# Design review: a nanobody against an RNA-binding S4 domain protein

The target is an RNA-binding S4 domain protein from Acidobacteriota, possibly a single domain of it.

Target sequence: MRLDLFLKKVLIIKRRTLSQELIKSGRVFVNGSIAKPGKDIKEGDIIIFPLRKKKLTIKVKQIPKGNVKKGDELNYYEVLKEENIDE

Starting nanobody, numbered sequentially along the chain: EVQLVESGGGLVQAGGSLRLSCAASGFTISTYINYWYRQAPGKEREWVAAIFTNGGTTYADSVKGRFTISRDNSKNTVYLQMNSLKPEDTAVYYCNVIRLSSRRPAASYWGQGTQVTVSS

Here is the predicted structure of the unmutated complex.
């Protein structure tokens, strides 16, 4: 699954175009490398990104096969850490 | 010049211990999130452990209770203490650091890796 679609599907980002803009800003990392919107995401991947004045580190648990209900997001990823982006 | 240099790998018997070091030069390691990854032959690189800028730590399930990540800011170095080693821990271990900040450009640096071989 593409990174831009994954972030939208698991309800981290509301719109796919916003997901693409975030990733294109050069501030999203997958397994330690700067990512592109089309980066293929798989189970076990570590994703680091800014959100709402925070930086999040997540581990992918599973790739969604359909719609994700609000409240079920954490079936698909684990939040390893949430830090204030201002350090 | 920015560098990360891993060291401390080697050959060890199962049940043994090793301590890996990741020494940084050209930047302050405590302002970065530090990750350890490993890659066994013919396998994909997998995440092992992280130490965050505030000093918090997290581990992959396969190493919890056996591995400990720590940071010594005075030496600009991150360590991975590996205890109760198993043949399955055999891999090249890579140090990675990431800075994500509102005030500085995002950055990611990798070391060259250090080989760990655990014999049965």
């Amino acid at each position: 699954m593409r990174l831009d679609l994954f972030l939208k599907k698991v309800l981290i980002i509301k719109r796919r175009t916003l997901s693409q803009e975030l990733i294109k800003s050069g501030r999203v990392f997958v397994n330690g490398s700067i990512a592109k919107p089309g980066k293929d995401i798989k189970e076990g991947d570590i994703i680091i990104f800014p959100l709402r004045k925070k930086k999040l580190t997540i581990k992918v648990k599973q790739i969604p096969k359909g719609n994700v209900k609000k409240g079920d997001e954490l079936n698909y990823y684990e939040v390893l850490k949430e830090e204030n982006i201002d350090e | 010049e920015v560098q990360l240099v891993e060291s401390g790998g080697g050959l060890v018997q199962a049940g043994g211990s090793l301590r890996l070091s990741c020494a940084a030069s050209g930047f302050t390691i405590s302002t970065y999130i530090n990750y350890w990854y490993r890659q066994a032959p013919g396998k994909e690189r997998e995440w092992v452990a992280a130490i965050f800028t505030n000093g918090g730590t997290t581990y992959a399930d396969s190493v919890k209770g056996r591995f400990t990540i720590s940071r010594d800011n005075s030496k600009n170095t991150v360590y991975l203490q590996m205890n109760s080693l198993k043949p399955e821990d055999t891999a090249v271990y890579y140090c990675n650091v990431i800075r994500l900040s509102s005030r500085r450009p995002a950055a990611s640096y990798w070391g060259q890796g250090t080989q760990v071989t655990v014999s049965s």

All structures and outcomes here are computed predictions that have not been checked by experiment.

## Step 1: S101D

The binder's Ser101, in CDR3, only grazes the target's Ile85. S101D is expected to raise affinity for the target, and it carries forward.

Asp101 sits near the target's Asp86, a like charge, and the binder's Leu100 loses contact with target Pro50. These contacts do not explain the gain.

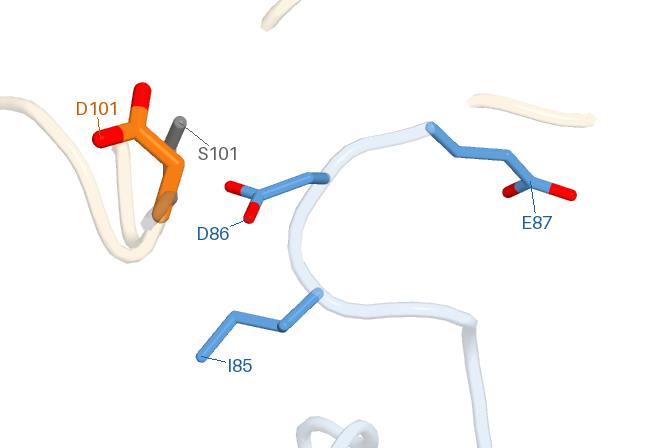
S101D near target Ile85, Asp86 and Glu87, with the old side chain gray, the new one orange and target residues blue. These views use one predicted model apiece and draw its polar contacts as dashes; the text counts only contacts that most of the models share.

## Step 2: A106G

Ala106, in the binder's CDR3, packs against target Arg27 and Phe29. Incorporating A106G is predicted to reduce affinity sharply.

Gly106 forms a backbone hydrogen bond with target Gly26 but gives up the packing. In this version of the loop, that bond may not repay the lost methyl group and added flexibility.

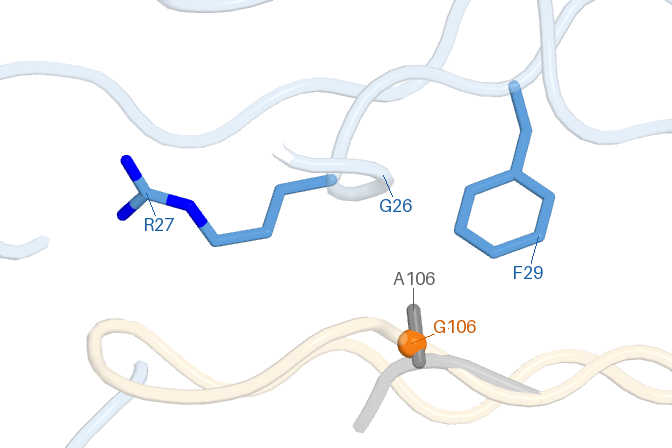
A106G with target Gly26, Arg27 and Phe29.

## Step 3: L100V+D101R

The binder's Leu100 lies against target Arg27, Phe49 and Lys55, with a backbone hydrogen bond to Lys55, while Asp101 neighbors target Asp86. Against the target, this variant is predicted to perform far worse than the best design so far.

Val100 touches target Phe29 and Pro50 instead. Arg101 packs on target Asp86 and Glu87, and its backbone bonds to Arg27. Arginine should suit these acidic neighbors, so the loss of leucine's contacts is the likelier cause, though the edits are not separated.

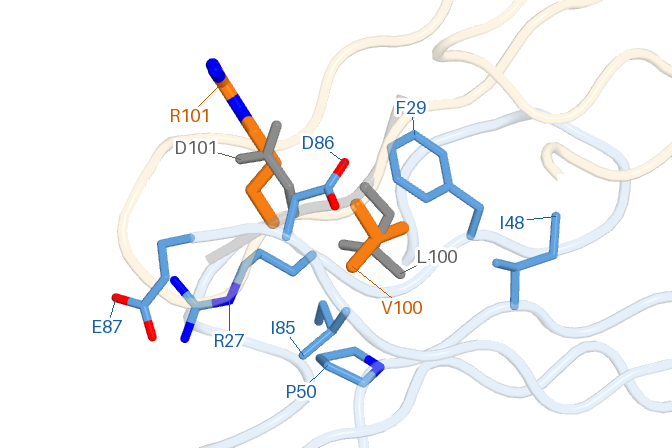
L100V+D101R among target Arg27, Phe29, Pro50, Asp86 and Glu87.

## Step 4: D101Y

The binder's Asp101 carries a negative charge close to target Asp86. D101Y is expected to lower affinity.

Tyr101 packs on Asp86 and makes a backbone hydrogen bond to target Arg27. Farther away, the binder's Glu44, Trp47 and Ile98 lose packing on target Lys42, Lys59 and Ile48, respectively. Those losses may outweigh the local gains.

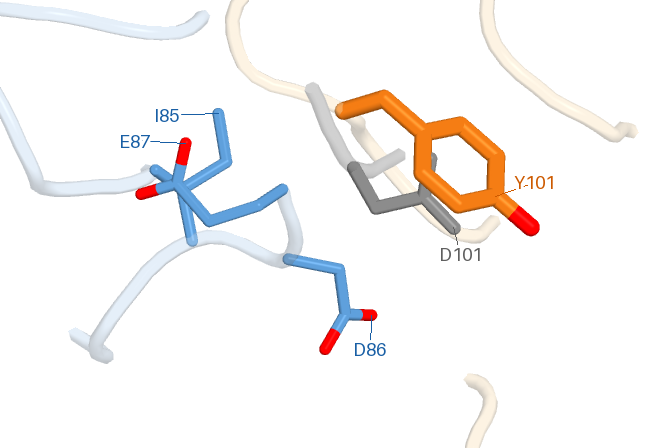
D101Y beside target Ile85, Asp86 and Glu87.

## Step 5: L100V+A106G

The binder's Leu100 rests on target Arg27, Phe49 and Lys55, and Ala106 on Arg27 and Phe29. Incorporating both edits is predicted to cut affinity steeply.

The variant has no reliable modelled pose. Trimming both side chains may leave too little holding CDR3 in this background.

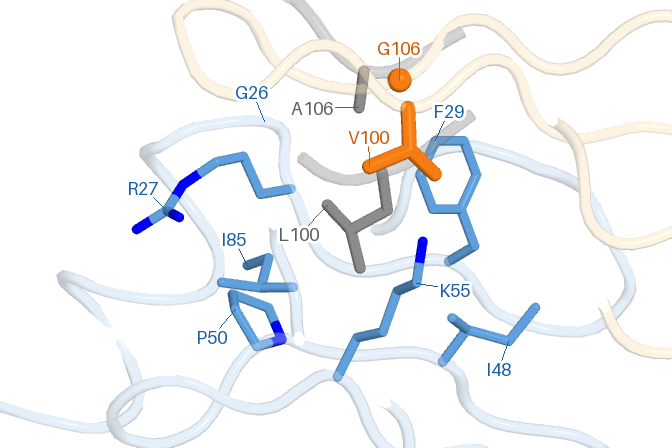
L100V+A106G laid onto the earlier design's pose, near target Arg27, Phe29, Pro50 and Lys55.

## Step 6: D101R+A106G

The binder's Asp101 is near target Asp86, and Ala106 contacts target Arg27 and Phe29. This variant is predicted to perform worse than the best design so far.

Arg101 only brushes the target, Gly106 again bonds to the backbone of target Gly26, and the binder's Leu100 loses its hydrogen bond to target Lys55. The drop is smaller than with A106G alone, suggesting that arginine offsets part of the cost.

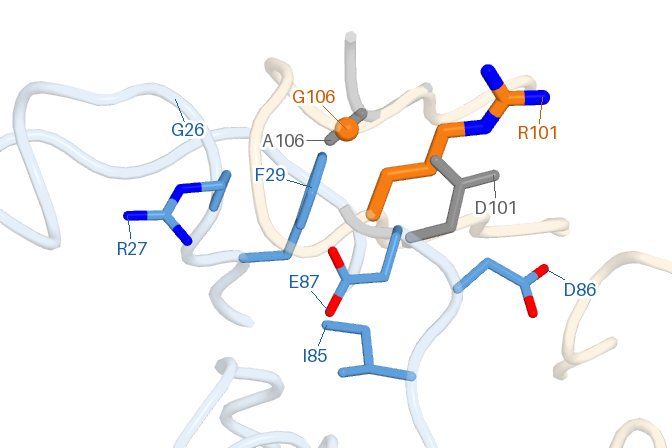
D101R+A106G with target Gly26, Arg27, Phe29, Asp86 and Glu87.

## Step 7: I33P+D101R

Ile33, in the binder's CDR1, touches target Lys55, and Asp101 still sits by target Asp86. I33P+D101R is expected to raise affinity, and both edits carry forward.

Pro33 packs on target Glu83. Arg101 lies against target Asp86 and Glu87, with a backbone bond to Arg27. The binder's Tyr32 also reaches Asp86, and Tyr37 bonds to the backbone of target Gly32. Proline may stiffen CDR1 while arginine complements the acidic tail, but neither edit can be credited alone.

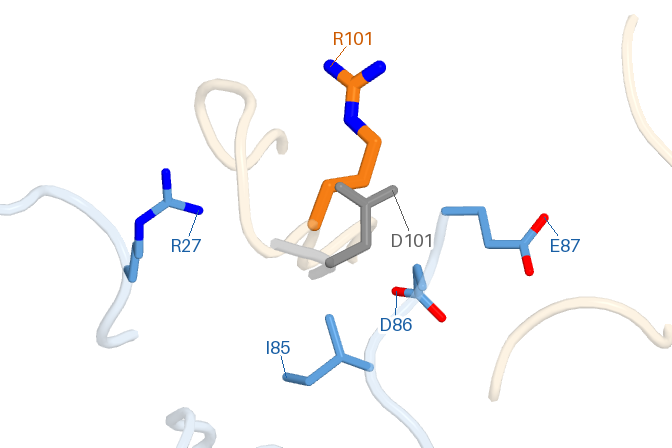
D101R with target Arg27, Ile85, Asp86 and Glu87.

## Step 8: F52I+T53S+L100Q

In the binder's CDR2, Phe52 covers target Thr57, Leu80, Lys81 and Glu83, and Thr53 hydrogen-bonds to Glu83. Leu100 now packs on target Arg27, Phe49, Pro50, Lys55 and Ile85, and its backbone bonds to Asp86. Incorporating the three edits is predicted to reduce affinity greatly.

No dependable pose emerges. Removing an aromatic ring while putting a polar amide into a largely hydrophobic site plausibly weakens two anchors at once.

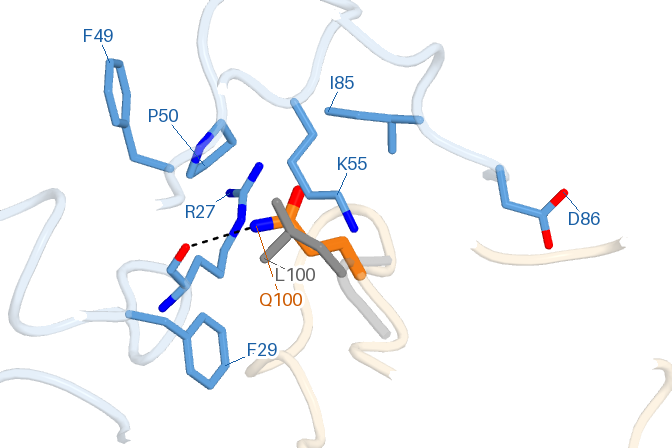
L100Q among target Arg27, Phe49, Pro50, Lys55 and Ile85.

## Step 9: L100V

The binder's Leu100 fills the site formed by target Arg27, Phe49, Pro50, Lys55 and Ile85. The L100V variant is predicted to perform worse than the best design so far.

Val100 keeps Pro50, Lys55 and the backbone bonds to target Asp86, and adds Phe29, but loses Arg27, Phe49 and Ile85. With the rest of the loop unchanged, valine seems too short to span the site.

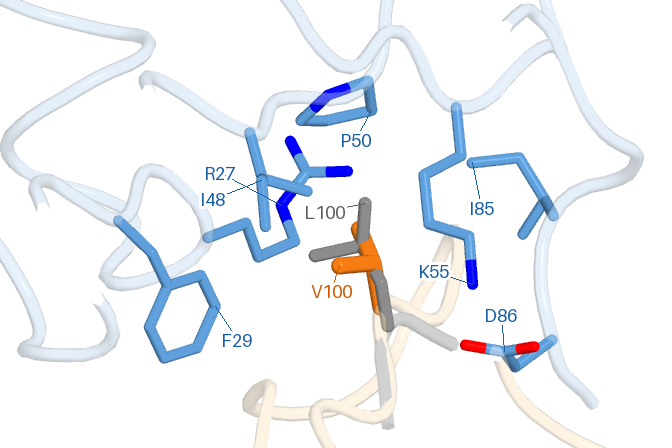
L100V with target Arg27, Phe29, Pro50, Lys55 and Ile85.

## Step 10: Y32D+R101Y+S102T

The binder's Tyr32 packs on target Asp86, and Arg101 on Asp86 and Glu87. The backbones of Arg101 and Ser102 both bond to target Arg27. Together, these edits are expected to lower affinity.

Asp32 barely reaches target Lys55, and Tyr101 keeps the packing without the positive charge. Thr102 gains target Ile85 and a backbone bond to Asp86, while the binder's Leu100 loses its bonds there. A poorer charge match with the tail may contribute.

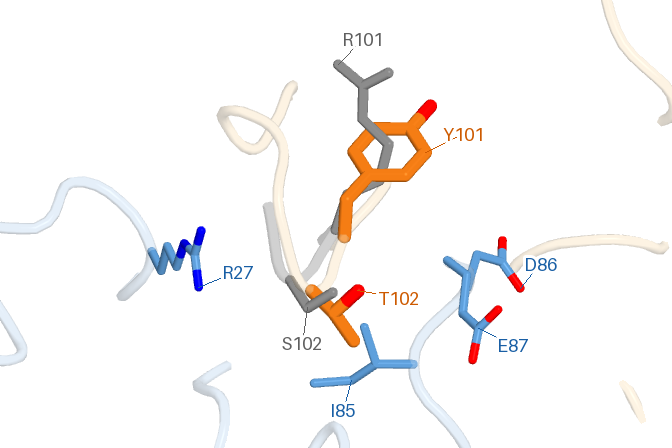
R101Y+S102T with target Arg27, Ile85, Asp86 and Glu87.

## Step 11: F52W+R104E

The binder's Phe52 lies across target Thr57, Leu80, Lys81 and Glu83, and Arg104 bonds to target Arg27 through its backbone. Incorporating F52W+R104E is predicted to leave affinity about the same, and neither edit is kept.

Trp52 covers the same residues, and Glu104 keeps the backbone bond. The patch apparently accepts a larger ring, and a main-chain contact can survive a charge reversal.

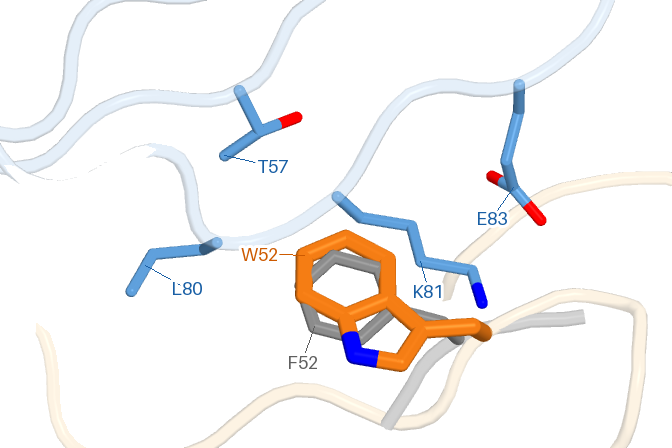
F52W against target Thr57, Leu80, Lys81 and Glu83.

## Step 12: T31R+S102D+S108H

The binder's Thr31 skims target Asp86, and Ser102 has its backbone bond to target Arg27. Ser108 packs on target Phe29 and bonds to the backbone of Gly32. This variant is predicted to perform worse than the best design so far.

Arg31 stays peripheral, and His108 keeps only the packing. Asp102 forms a salt bridge with target Lys53, but binder positions 101, 102 and 104 lose their backbone bonds to Arg27. The bridge probably does not repay those losses.

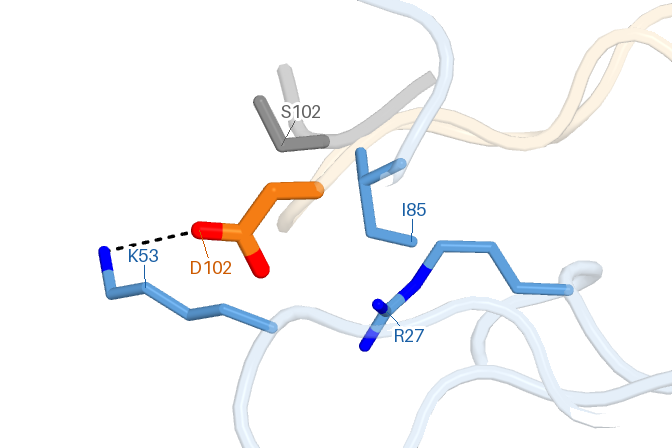
S102D with target Arg27, Lys53 and Ile85.

## Step 13: S102F

The binder's Ser102 meets target Arg27 through its backbone. S102F is expected to lower affinity.

Phe102 keeps that bond, packs on target Lys53, Ile85 and Glu87, and bonds to the backbone of Asp86. However, the binder's Tyr32 and Leu100 lose their hold on Asp86. The ring seems to rearrange the target's tail, gaining contacts at the expense of more useful ones.

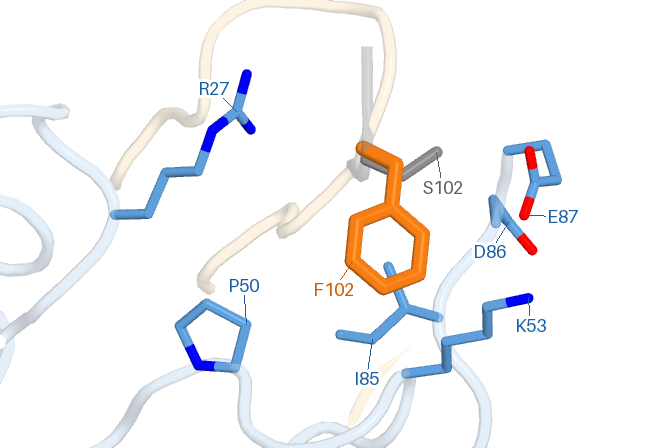
S102F among target Arg27, Lys53, Ile85, Asp86 and Glu87.

## Step 14: P33D+N54D+R101G

The binder's Pro33 touches target Glu83, and Asn54 grazes target Lys81. Arg101 contacts target Arg27, Asp86 and Glu87. Incorporating these edits is predicted to make little difference to affinity, and they are not kept.

Asp33 and Asp54 form salt bridges with target Lys55 and Lys81, respectively, but both lie near the negative Glu83. Gly101 makes only faint contact. The gains and losses may simply cancel.

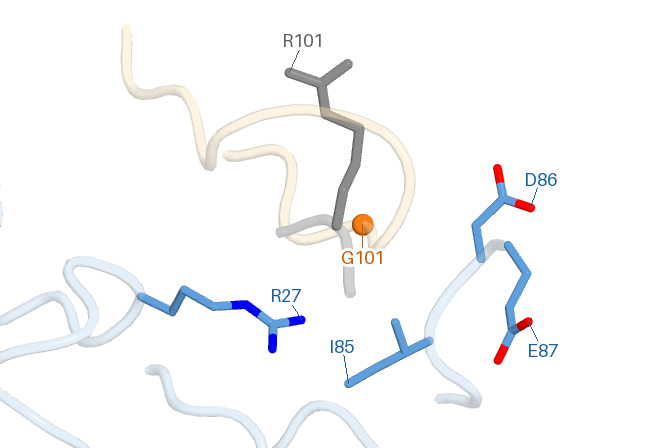
R101G near target Arg27, Ile85, Asp86 and Glu87.

## Step 15: L100V+A106G+S108E

The binder's Leu100 occupies its site around target Phe49 and Pro50, Ala106 rests on target Arg27 and Phe29, and Ser108 contacts target Phe29 and Gly32. This variant is predicted to perform better than the best design so far, and all three edits carry forward.

Glu108 hydrogen-bonds to target Ser33 and the backbone of Ile34, and Gly106 bonds to the backbone of Gly26. Val100 now reaches target Phe29, Phe49, Pro50, Lys55 and Ile85, and the binder's Arg99 gains a salt bridge with target Glu87.

L100V alone was unfavorable on this same background, so one or both companions change the result. Perhaps glycine lets the loop settle while glutamate secures its end, seating valine more fully.

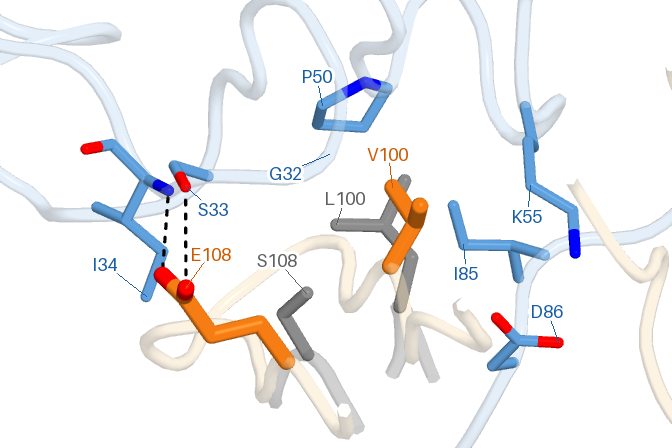
L100V+S108E with target Ser33, Ile34, Pro50, Lys55 and Ile85.

## Step 16: N54D+R101V+E108N

The binder's Asn54 lightly touches target Lys81, Arg101 packs on target Glu87, and Glu108 bonds to target Ser33 and Ile34. These edits are expected to lower affinity substantially.

Asp54 bridges to Lys81, but Val101 hardly engages the target, and the shorter Asn108 falls back to target Phe29 and Gly32. The binder's Val100 also loses a backbone bond to target Asp86. This fits a supporting role for Glu108, without isolating it.

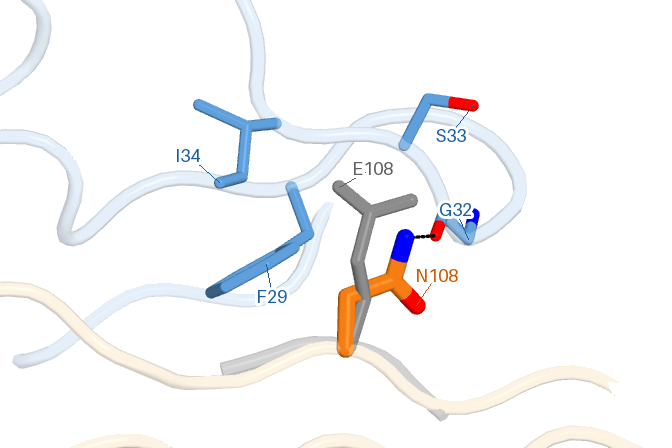
E108N with target Phe29, Gly32, Ser33 and Ile34.

## Step 17: Y35T+R101Q+S102G

Tyr35, in the binder's CDR1, packs on target Ile48. Arg101 touches target Glu87, and Ser102 bonds to target Arg27. Incorporating the three edits is predicted to reduce affinity severely.

The model cannot place this variant with confidence. Losing the ring over Ile48 and loosening CDR3 could both contribute.

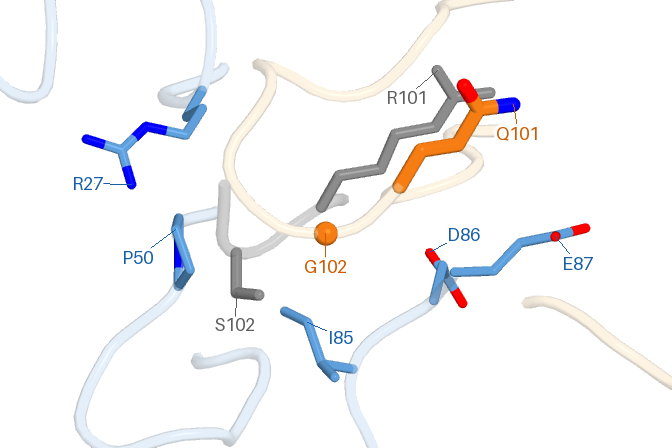
R101Q+S102G laid onto the earlier design's pose, near target Arg27, Ile85, Asp86 and Glu87.

## Step 18: T31K

Thr31, in the binder's CDR1, has no steady contact with the target. The T31K variant is predicted to perform on par with the best design so far, and it is not kept.

Lys31 finds no lasting partner either, which probably explains the indifference.

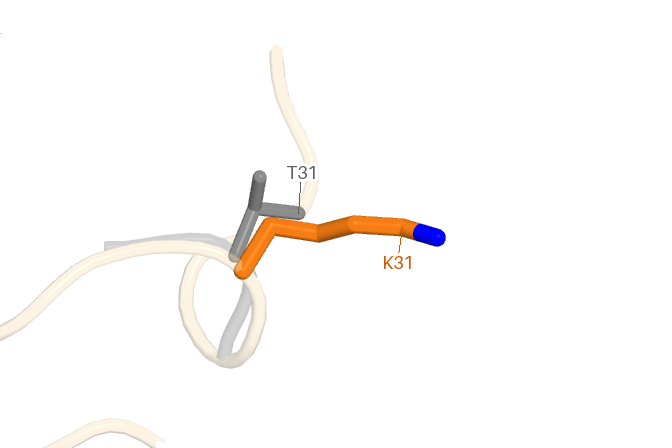
T31K, with no target residue close enough to be drawn.

## The final design and what the target wants

The best design overall comes from step 15 and carries I33P+L100V+S101R+A106G+S108E relative to the start. It is predicted to bind far better than the starting nanobody, with a confidently modelled interface.

Final sequence: EVQLVESGGGLVQAGGSLRLSCAASGFTISTYPNYWYRQAPGKEREWVAAIFTNGGTTYADSVKGRFTISRDNSKNTVYLQMNSLKPEDTAVYYCNVIRVRSRRPGAEYWGQGTQVTVSS

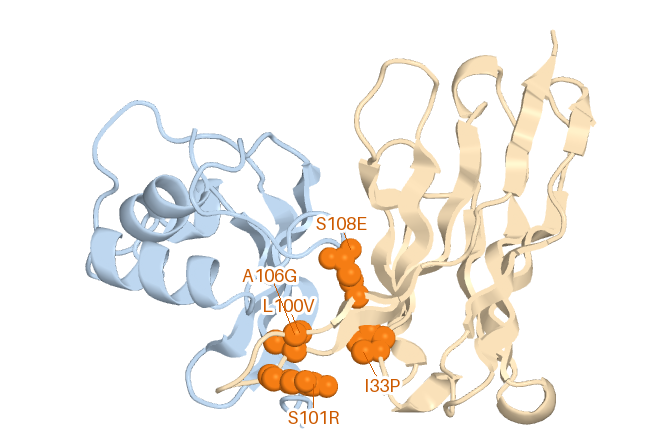
The final complex, with the target pale blue, the binder pale orange and side chains that differ from the start as orange spheres.

The predictions favor aromatic cover for the target's strands: binder Tyr35 on Ile48, Trp47 on Ile46, Lys59 and Leu80, and Phe52, or possibly tryptophan, on Thr57, Leu80, Lys81 and Glu83. Polar contacts complete this face, with binder Thr53 bonding to target Glu83 and binder Glu44 and Asp61 pairing with target Lys42 and Lys59.

In CDR3, they favor a hydrophobic residue at 100 against target Phe49, Pro50 and Ile85, with its backbone bonded to Asp86. Leucine is preferred in the original loop, and valine comes out ahead only alongside Gly106 and Glu108, the latter reaching target Ser33 and Ile34. Binder Arg99 and Arg101 suit the acidic tail, although position 101 follows no simple charge rule. Serine remains the favored choice at 102, where the backbone meets target Arg27.

The predictions argue against trimming binder position 100 or 106 alone, adding bulk at 102, or trading the loop's backbone hydrogen bonds for a salt bridge. Variants that removed the ring at 35 or 52 lost their modelled pose, always with other edits present, so both rings are best kept.